User: The target is a bacterial DUF5615 domain-containing protein: MAIALYMDVHVPQAITDQLRRRGIDVLTAIEDSSAELTDEALLERASSLGRVLFTQDIRFKALAEDWQRQERPFAGLIFGHQLGGTLGQFVKDLELIALASESEEWLNVVDYLPF

The starting binder is a nanobody: EVQLVESGGRLVRTGGSLRLSCAASGFKFPIPVDGWFRQAPGKEREVVAAINVINGRTWHADFVKGRFTISRDNAKNTVYLQMNSLKPEDTAVYYCAAGPNIRTFKRFDGAYWGQGTQVTVSS

Where does it sit on the target?

Advisor: Every structure and binding outcome here is predicted, not measured. Numbering runs sequentially along each chain, without an antibody scheme.

The binder's CDR2 loop meets target M1 and A2 and the stretch from E95 to E102, with binder W59 lying on a helix. CDR3 reaches from target L96 across E105, W106 and D111 to F115. Binder framework residues D62 and K65 form salt bridges with target R22 and E95, respectively.

User: Assess whether A50R damages binding to the target.

Advisor: It does; predicted binding suffers badly. Binder A50, in CDR2, only grazes target L96, and with arginine no reliable complex emerges. There is probably little room for a long, charged side chain beside that leucine.

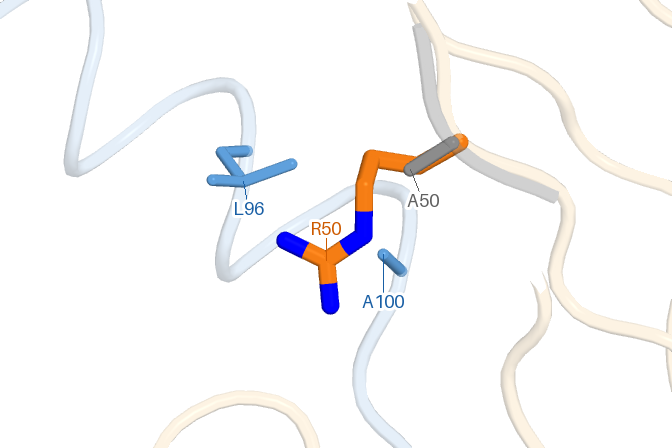
A50R beside target L96 and A100, with the old side chain gray, the new one orange and target residues blue. Throughout, dashed lines are the polar contacts of just the one model drawn; the text counts only contacts that most of the models share.

User: Tell me whether R57F improves affinity.

Advisor: No, predicted affinity drops. Binder R57, in CDR2, rests against target M1, A2 and L99, while phenylalanine keeps only A2 and L99. Binder W59 also loses its hydrogen bond to target E95 and its contact with L99, suggesting that the rigid ring disturbs its neighbour.

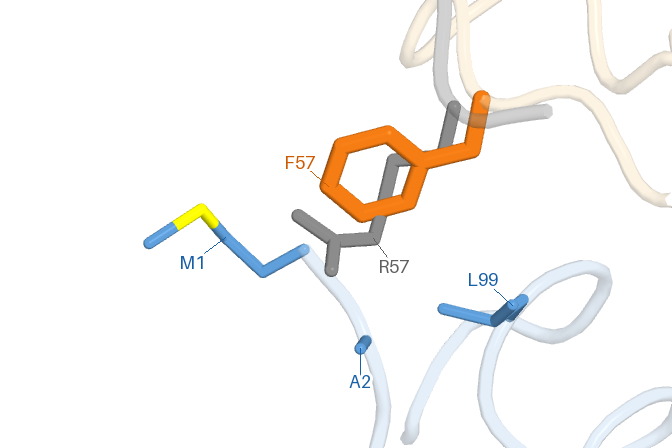
R57F with target M1, A2 and L99.

User: Predict the effect of W59R on complex formation.

Advisor: Complex formation is predicted to be strongly disfavoured. Binder W59 covers target E95, L96 and L99 and hydrogen-bonds to E95. The arginine variant cannot be placed with confidence. Although arginine could pair with glutamate, it is probably a poor cover for two leucines.

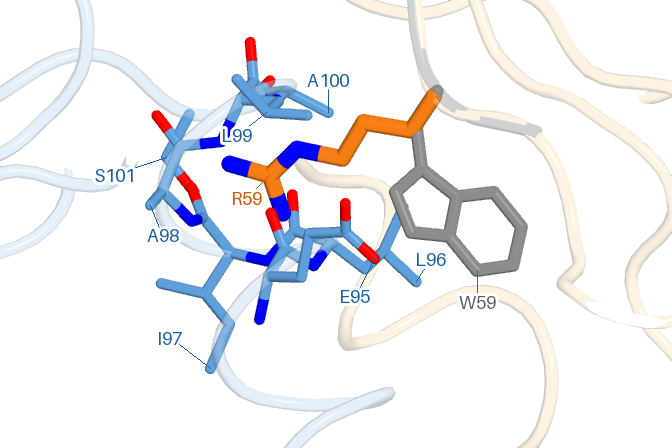
W59R laid onto the earlier design's pose, near target E95, L96 and L99.

User: Assess whether R57L damages binding.

Advisor: It doesn't; predicted binding improves, making this the best design so far. Leucine touches the same target residues as arginine, M1, A2 and L99, and plausibly suits that nonpolar patch because it is compact and uncharged. Binder N52 trades a hydrogen bond to target A100's backbone for one to E102, and binder I102 gains contact with target S101.

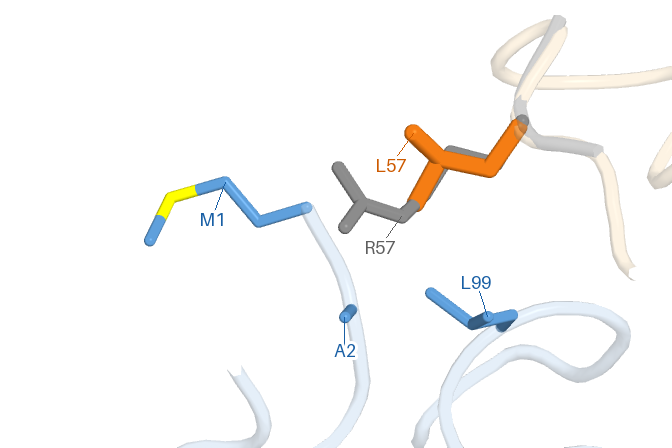
R57L with target M1, A2 and L99.

User: With R57L carried forward, does I102L/R107D improve affinity?

Advisor: No, predicted affinity drops sharply. In CDR3, binder I102 sits against target L96, A100 and S101, while binder R107 forms a salt bridge with target D111. The variant has no dependable binding mode. Aspartate may repel D111, but this trial cannot separate the two replacements.

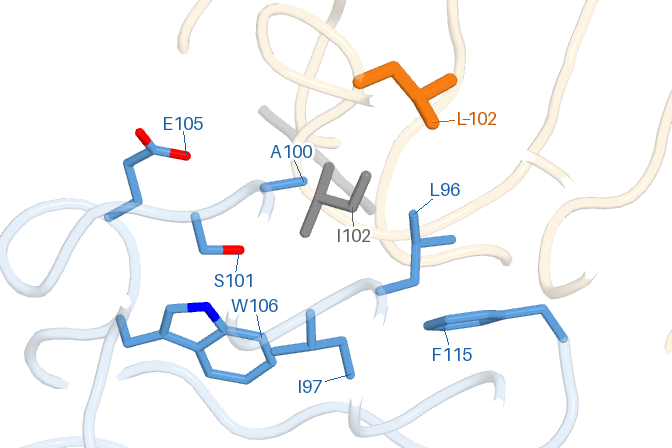
I102L, one of the pair, among target residues including L96, A100, S101 and E105.

User: Predict the effect of F105L on complex formation.

Advisor: Complex formation is predicted to be favoured, so F105L joins R57L in the best design so far. Neither side chain at this CDR3 position touches the target consistently. Binder R103 gains a salt bridge with target D111, while binder N101 and I102 lose some contacts. The effect may be indirect, through loop shape; the contacts don't clearly explain it.

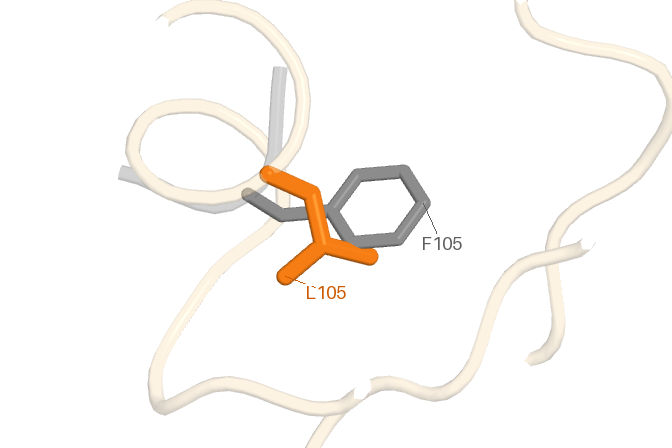
F105L, with no target residue close enough to draw.

User: Assess whether R107K damages binding.

Advisor: It does; predicted binding suffers. Binder R107 pairs with target D111, hydrogen-bonds to the backbone of Y112 and lies against Y112 and F115. Lysine retains only the salt bridge. In this design, arginine's flat, hydrogen-bonding tip seems to offer more than charge alone.

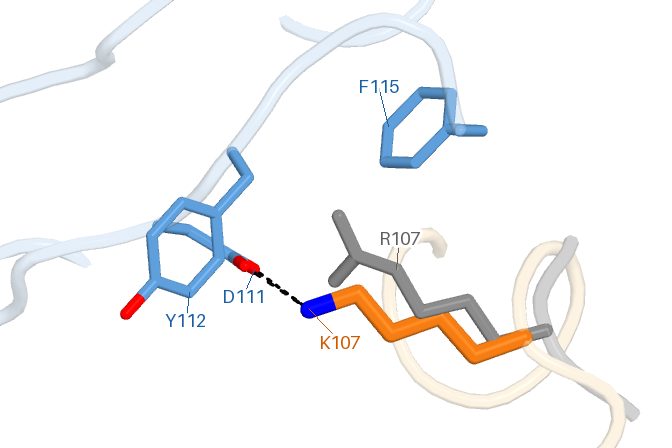
R107K with target D111, Y112 and F115.

User: Tell me whether R107V improves affinity.

Advisor: No, predicted affinity falls steeply. Valine keeps none of arginine's contacts with target D111, Y112 and F115, presumably being too short as well as uncharged. Binder V47 and I102 pick up contact with target F115, but that does not compensate.

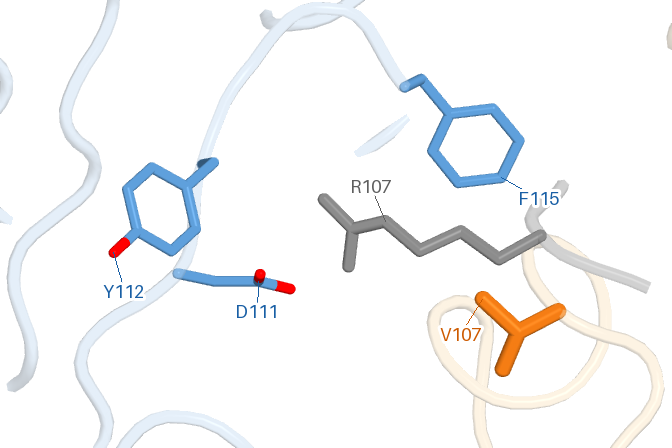
R107V with target D111, Y112 and F115.

User: Predict the effect of W59L on complex formation.

Advisor: It is predicted to be heavily disfavoured, with no convincing complex. Leucine is nonpolar, but lacks tryptophan's breadth over target L96 and L99 and cannot hydrogen-bond to E95 through its side chain. Together with W59R, this suggests that the helix needs the large indole ring.

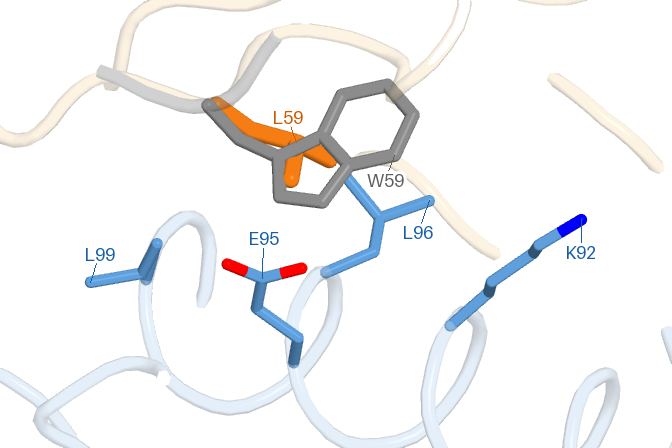
W59L laid onto the earlier design's pose, with target K92, E95, L96 and L99.

User: Assess whether R103K damages binding.

Advisor: It does; predicted binding suffers greatly. Binder R103, in CDR3, forms salt bridges with target E105 and D111 and leans on W106, D111 and F115. Lysine keeps all but the E105 bridge, while binder N52 loses a hydrogen bond to target S101's backbone. Positive charge is evidently not enough, and arginine's flat shape may matter.

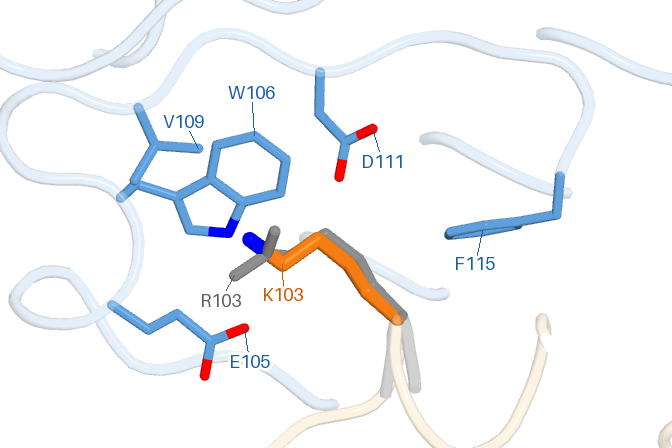
R103K with target E105, W106, V109, D111 and F115.

User: Does L57R improve affinity?

Advisor: No, predicted affinity drops. The restored arginine touches target A2 and L99 but misses M1, which leucine reaches. Binder N52 returns to the backbone of target A100, giving up its hydrogen bonds to S101 and E102. The preference for leucine thus holds with F105L present.

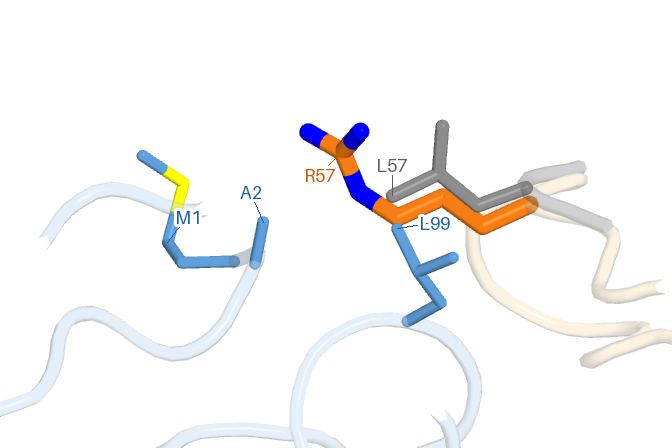
L57R with target M1, A2 and L99.

User: Predict the effect of T58I/R103N on complex formation.

Advisor: Complex formation is predicted to be strongly disfavoured, and no trustworthy arrangement appears. Binder T58, in CDR2, only brushes target L99, whereas binder R103 spans target E105, W106, D111 and F115. Asparagine may be too small for that surface, though T58I could also contribute.

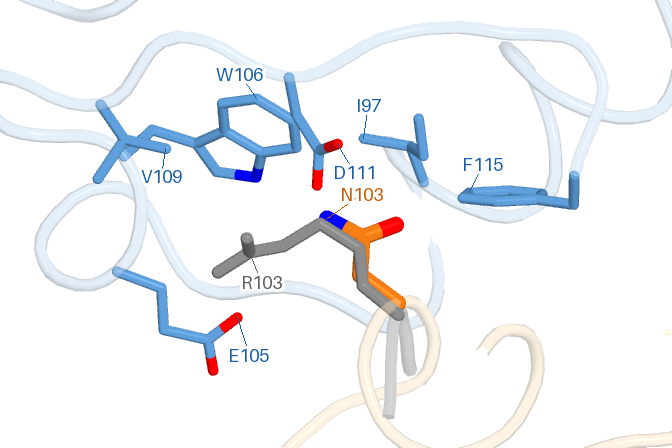
R103N, one of the pair, near target E105, W106, D111 and F115.

User: Assess whether N52Q damages binding.

Advisor: It does; predicted binding is much weaker. Binder N52, in CDR2, touches target A100 and hydrogen-bonds to E102 and the backbone of S101. Glutamine holds on to A100 and S101 but loses E102, as does binder I54. The extra methylene probably pushes the amide out of position.

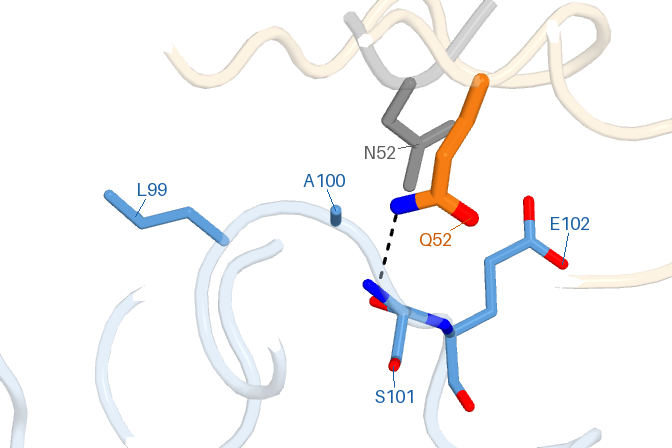
N52Q with target L99, A100, S101 and E102.

User: Tell me whether I102M/R107V improves affinity.

Advisor: No, predicted affinity drops a long way, and the binder has no reliable placement. The replacements remove the branched side chain against target L96 and A100 and the arginine paired with target D111. R107V is very damaging alone, so methionine's own effect remains unknown.

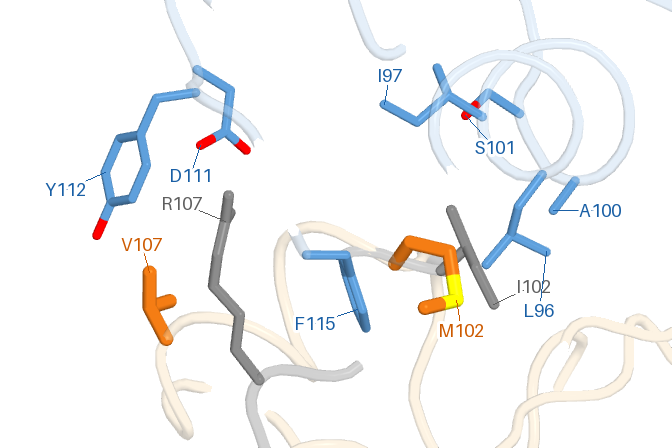
I102M/R107V among target residues including L96, A100, D111, Y112 and F115.

User: Predict the effect of P32G/R103F on complex formation.

Advisor: Complex formation is predicted to be favoured, and both replacements enter the best design so far. Binder position 32, in CDR1, makes no lasting target contact before or after. Binder F103 gives up arginine's salt bridges and lies against target E105, W106, V109 and D111. Binder framework residues F37 and V47 gain contact with target F115 and L96, respectively, while binder I102 and K106 leave L96.

A broad, flat group may matter more than charge at binder position 103, which would fit the lysine and asparagine trials too. However, glycine could help by loosening CDR1, so neither replacement earns the credit alone.

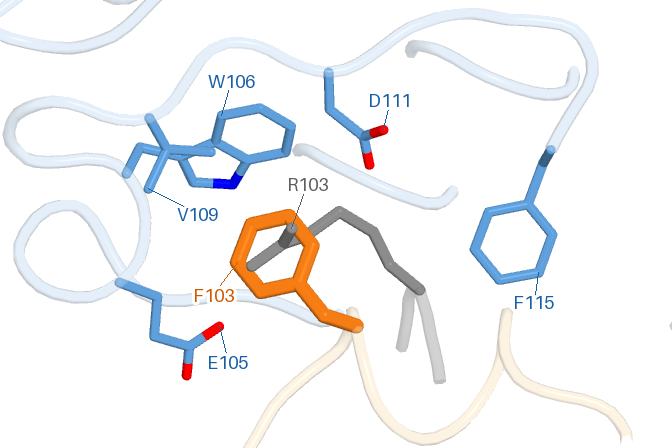
R103F, one of the pair, with target E105, W106, V109, D111 and F115.

User: Assess whether P100H damages binding.

Advisor: It does; predicted binding suffers severely. Binder P100 makes only glancing contact with target E105, yet the histidine variant yields no credible complex. Proline may hold CDR3 in shape, or histidine may be too bulky; so slight a contact doesn't explain the loss.

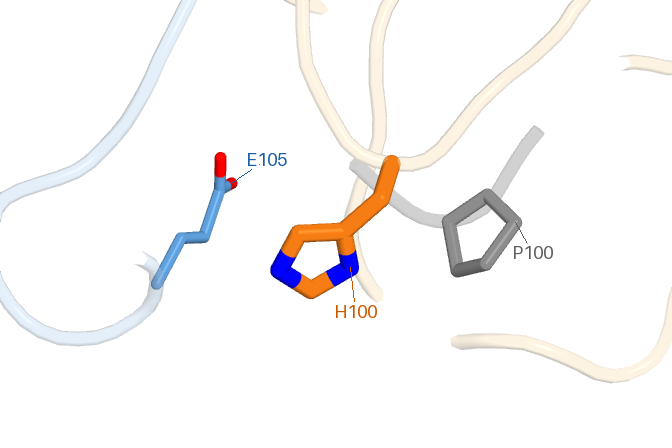
P100H laid onto the earlier design's pose, beside target E105.

User: Does N52L/R107P improve affinity?

Advisor: No, predicted affinity falls sharply, leaving no dependable binding mode. Leucine cannot reproduce binder N52's hydrogen bond to target E102. Binder R107 no longer touches the target consistently in the best design so far, but proline could distort the CDR3 backbone. Either replacement, or both, may be responsible.

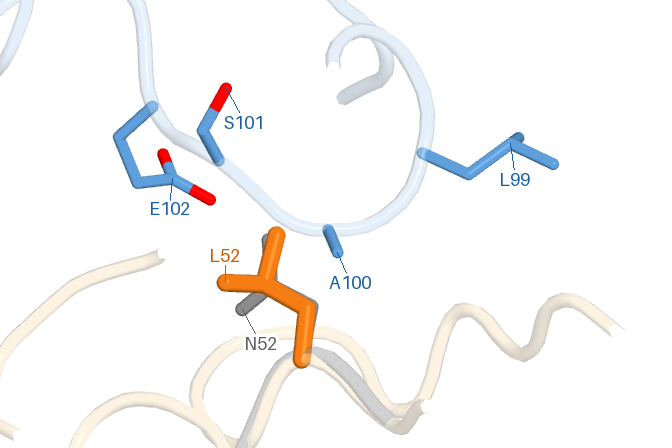
N52L, one of the pair, laid onto the earlier design's pose with target L99, A100, S101 and E102.

User: Predict the effect of V33T on complex formation.

Advisor: It is predicted to be strongly disfavoured. Binder V33, in CDR1, scarcely reaches target A100. Threonine adds a hydrogen bond to that residue's backbone, while binder I54 loses contact with target E102. The new bond may not repay the cost of taking a hydroxyl out of water, though the contacts hardly explain so large a drop.

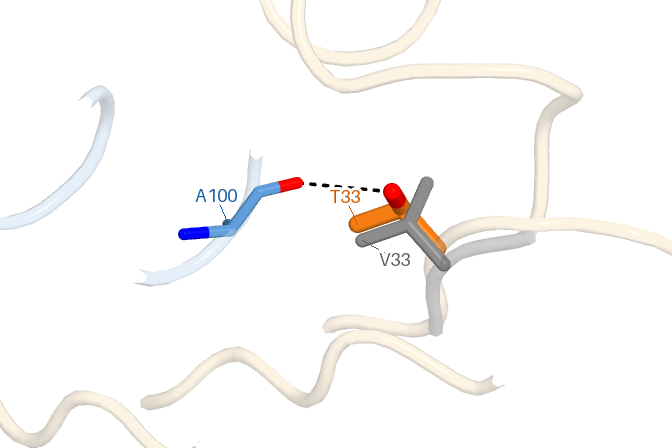
V33T beside target A100.

User: Which design is best overall?

Advisor: The one carrying P32G/R57L/R103F/F105L, which has a confidently modelled interface and is predicted to bind far better than the start: EVQLVESGGRLVRTGGSLRLSCAASGFKFPIGVDGWFRQAPGKEREVVAAINVINGLTWHADFVKGRFTISRDNAKNTVYLQMNSLKPEDTAVYYCAAGPNIFTLKRFDGAYWGQGTQVTVSS

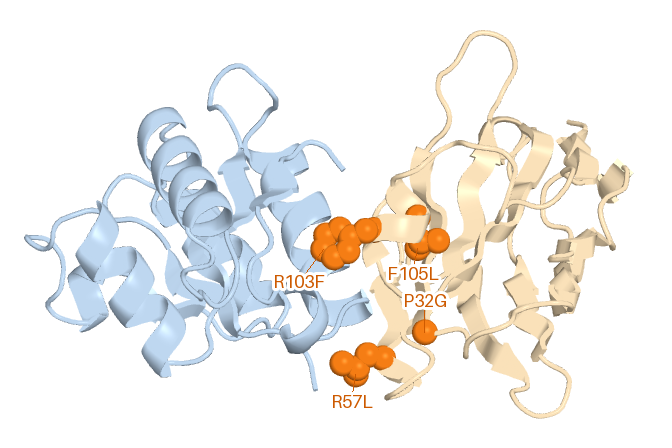
The whole final complex, with the target pale blue, the binder pale orange and the side chains that differ from the start as orange spheres.

User: What does this target want from a binder?

Advisor: In the binder's CDR2, the predictions favour tryptophan at 59 across target K92, E95, L96 and L99, leucine at 57 against target M1 and A2, and asparagine's short amide at 52, which joins binder N55 in hydrogen-bonding to target E102.

In CDR3, they favour a broad, flat side chain at 103 against target W106, with phenylalanine doing best alongside glycine at binder position 32. Leucine is preferred to phenylalanine at binder position 105. Binder I102 supplies nonpolar contact with target A100 and F115, though no trial changes it alone. Target D111 appears to want a positive partner: arginine does best at binder position 107 in the earlier design, and binder K106 fills that role in the final one. From the framework, binder F37 and V47 add nonpolar contacts, and D62 and K65 add salt bridges.

The predictions argue against arginine at binder position 50, arginine or leucine at 59, a longer amide at 52, threonine at 33 and histidine at 100. They also discourage treating lysine as equivalent to arginine at 103 or 107, where shape seems to count for much of the fit.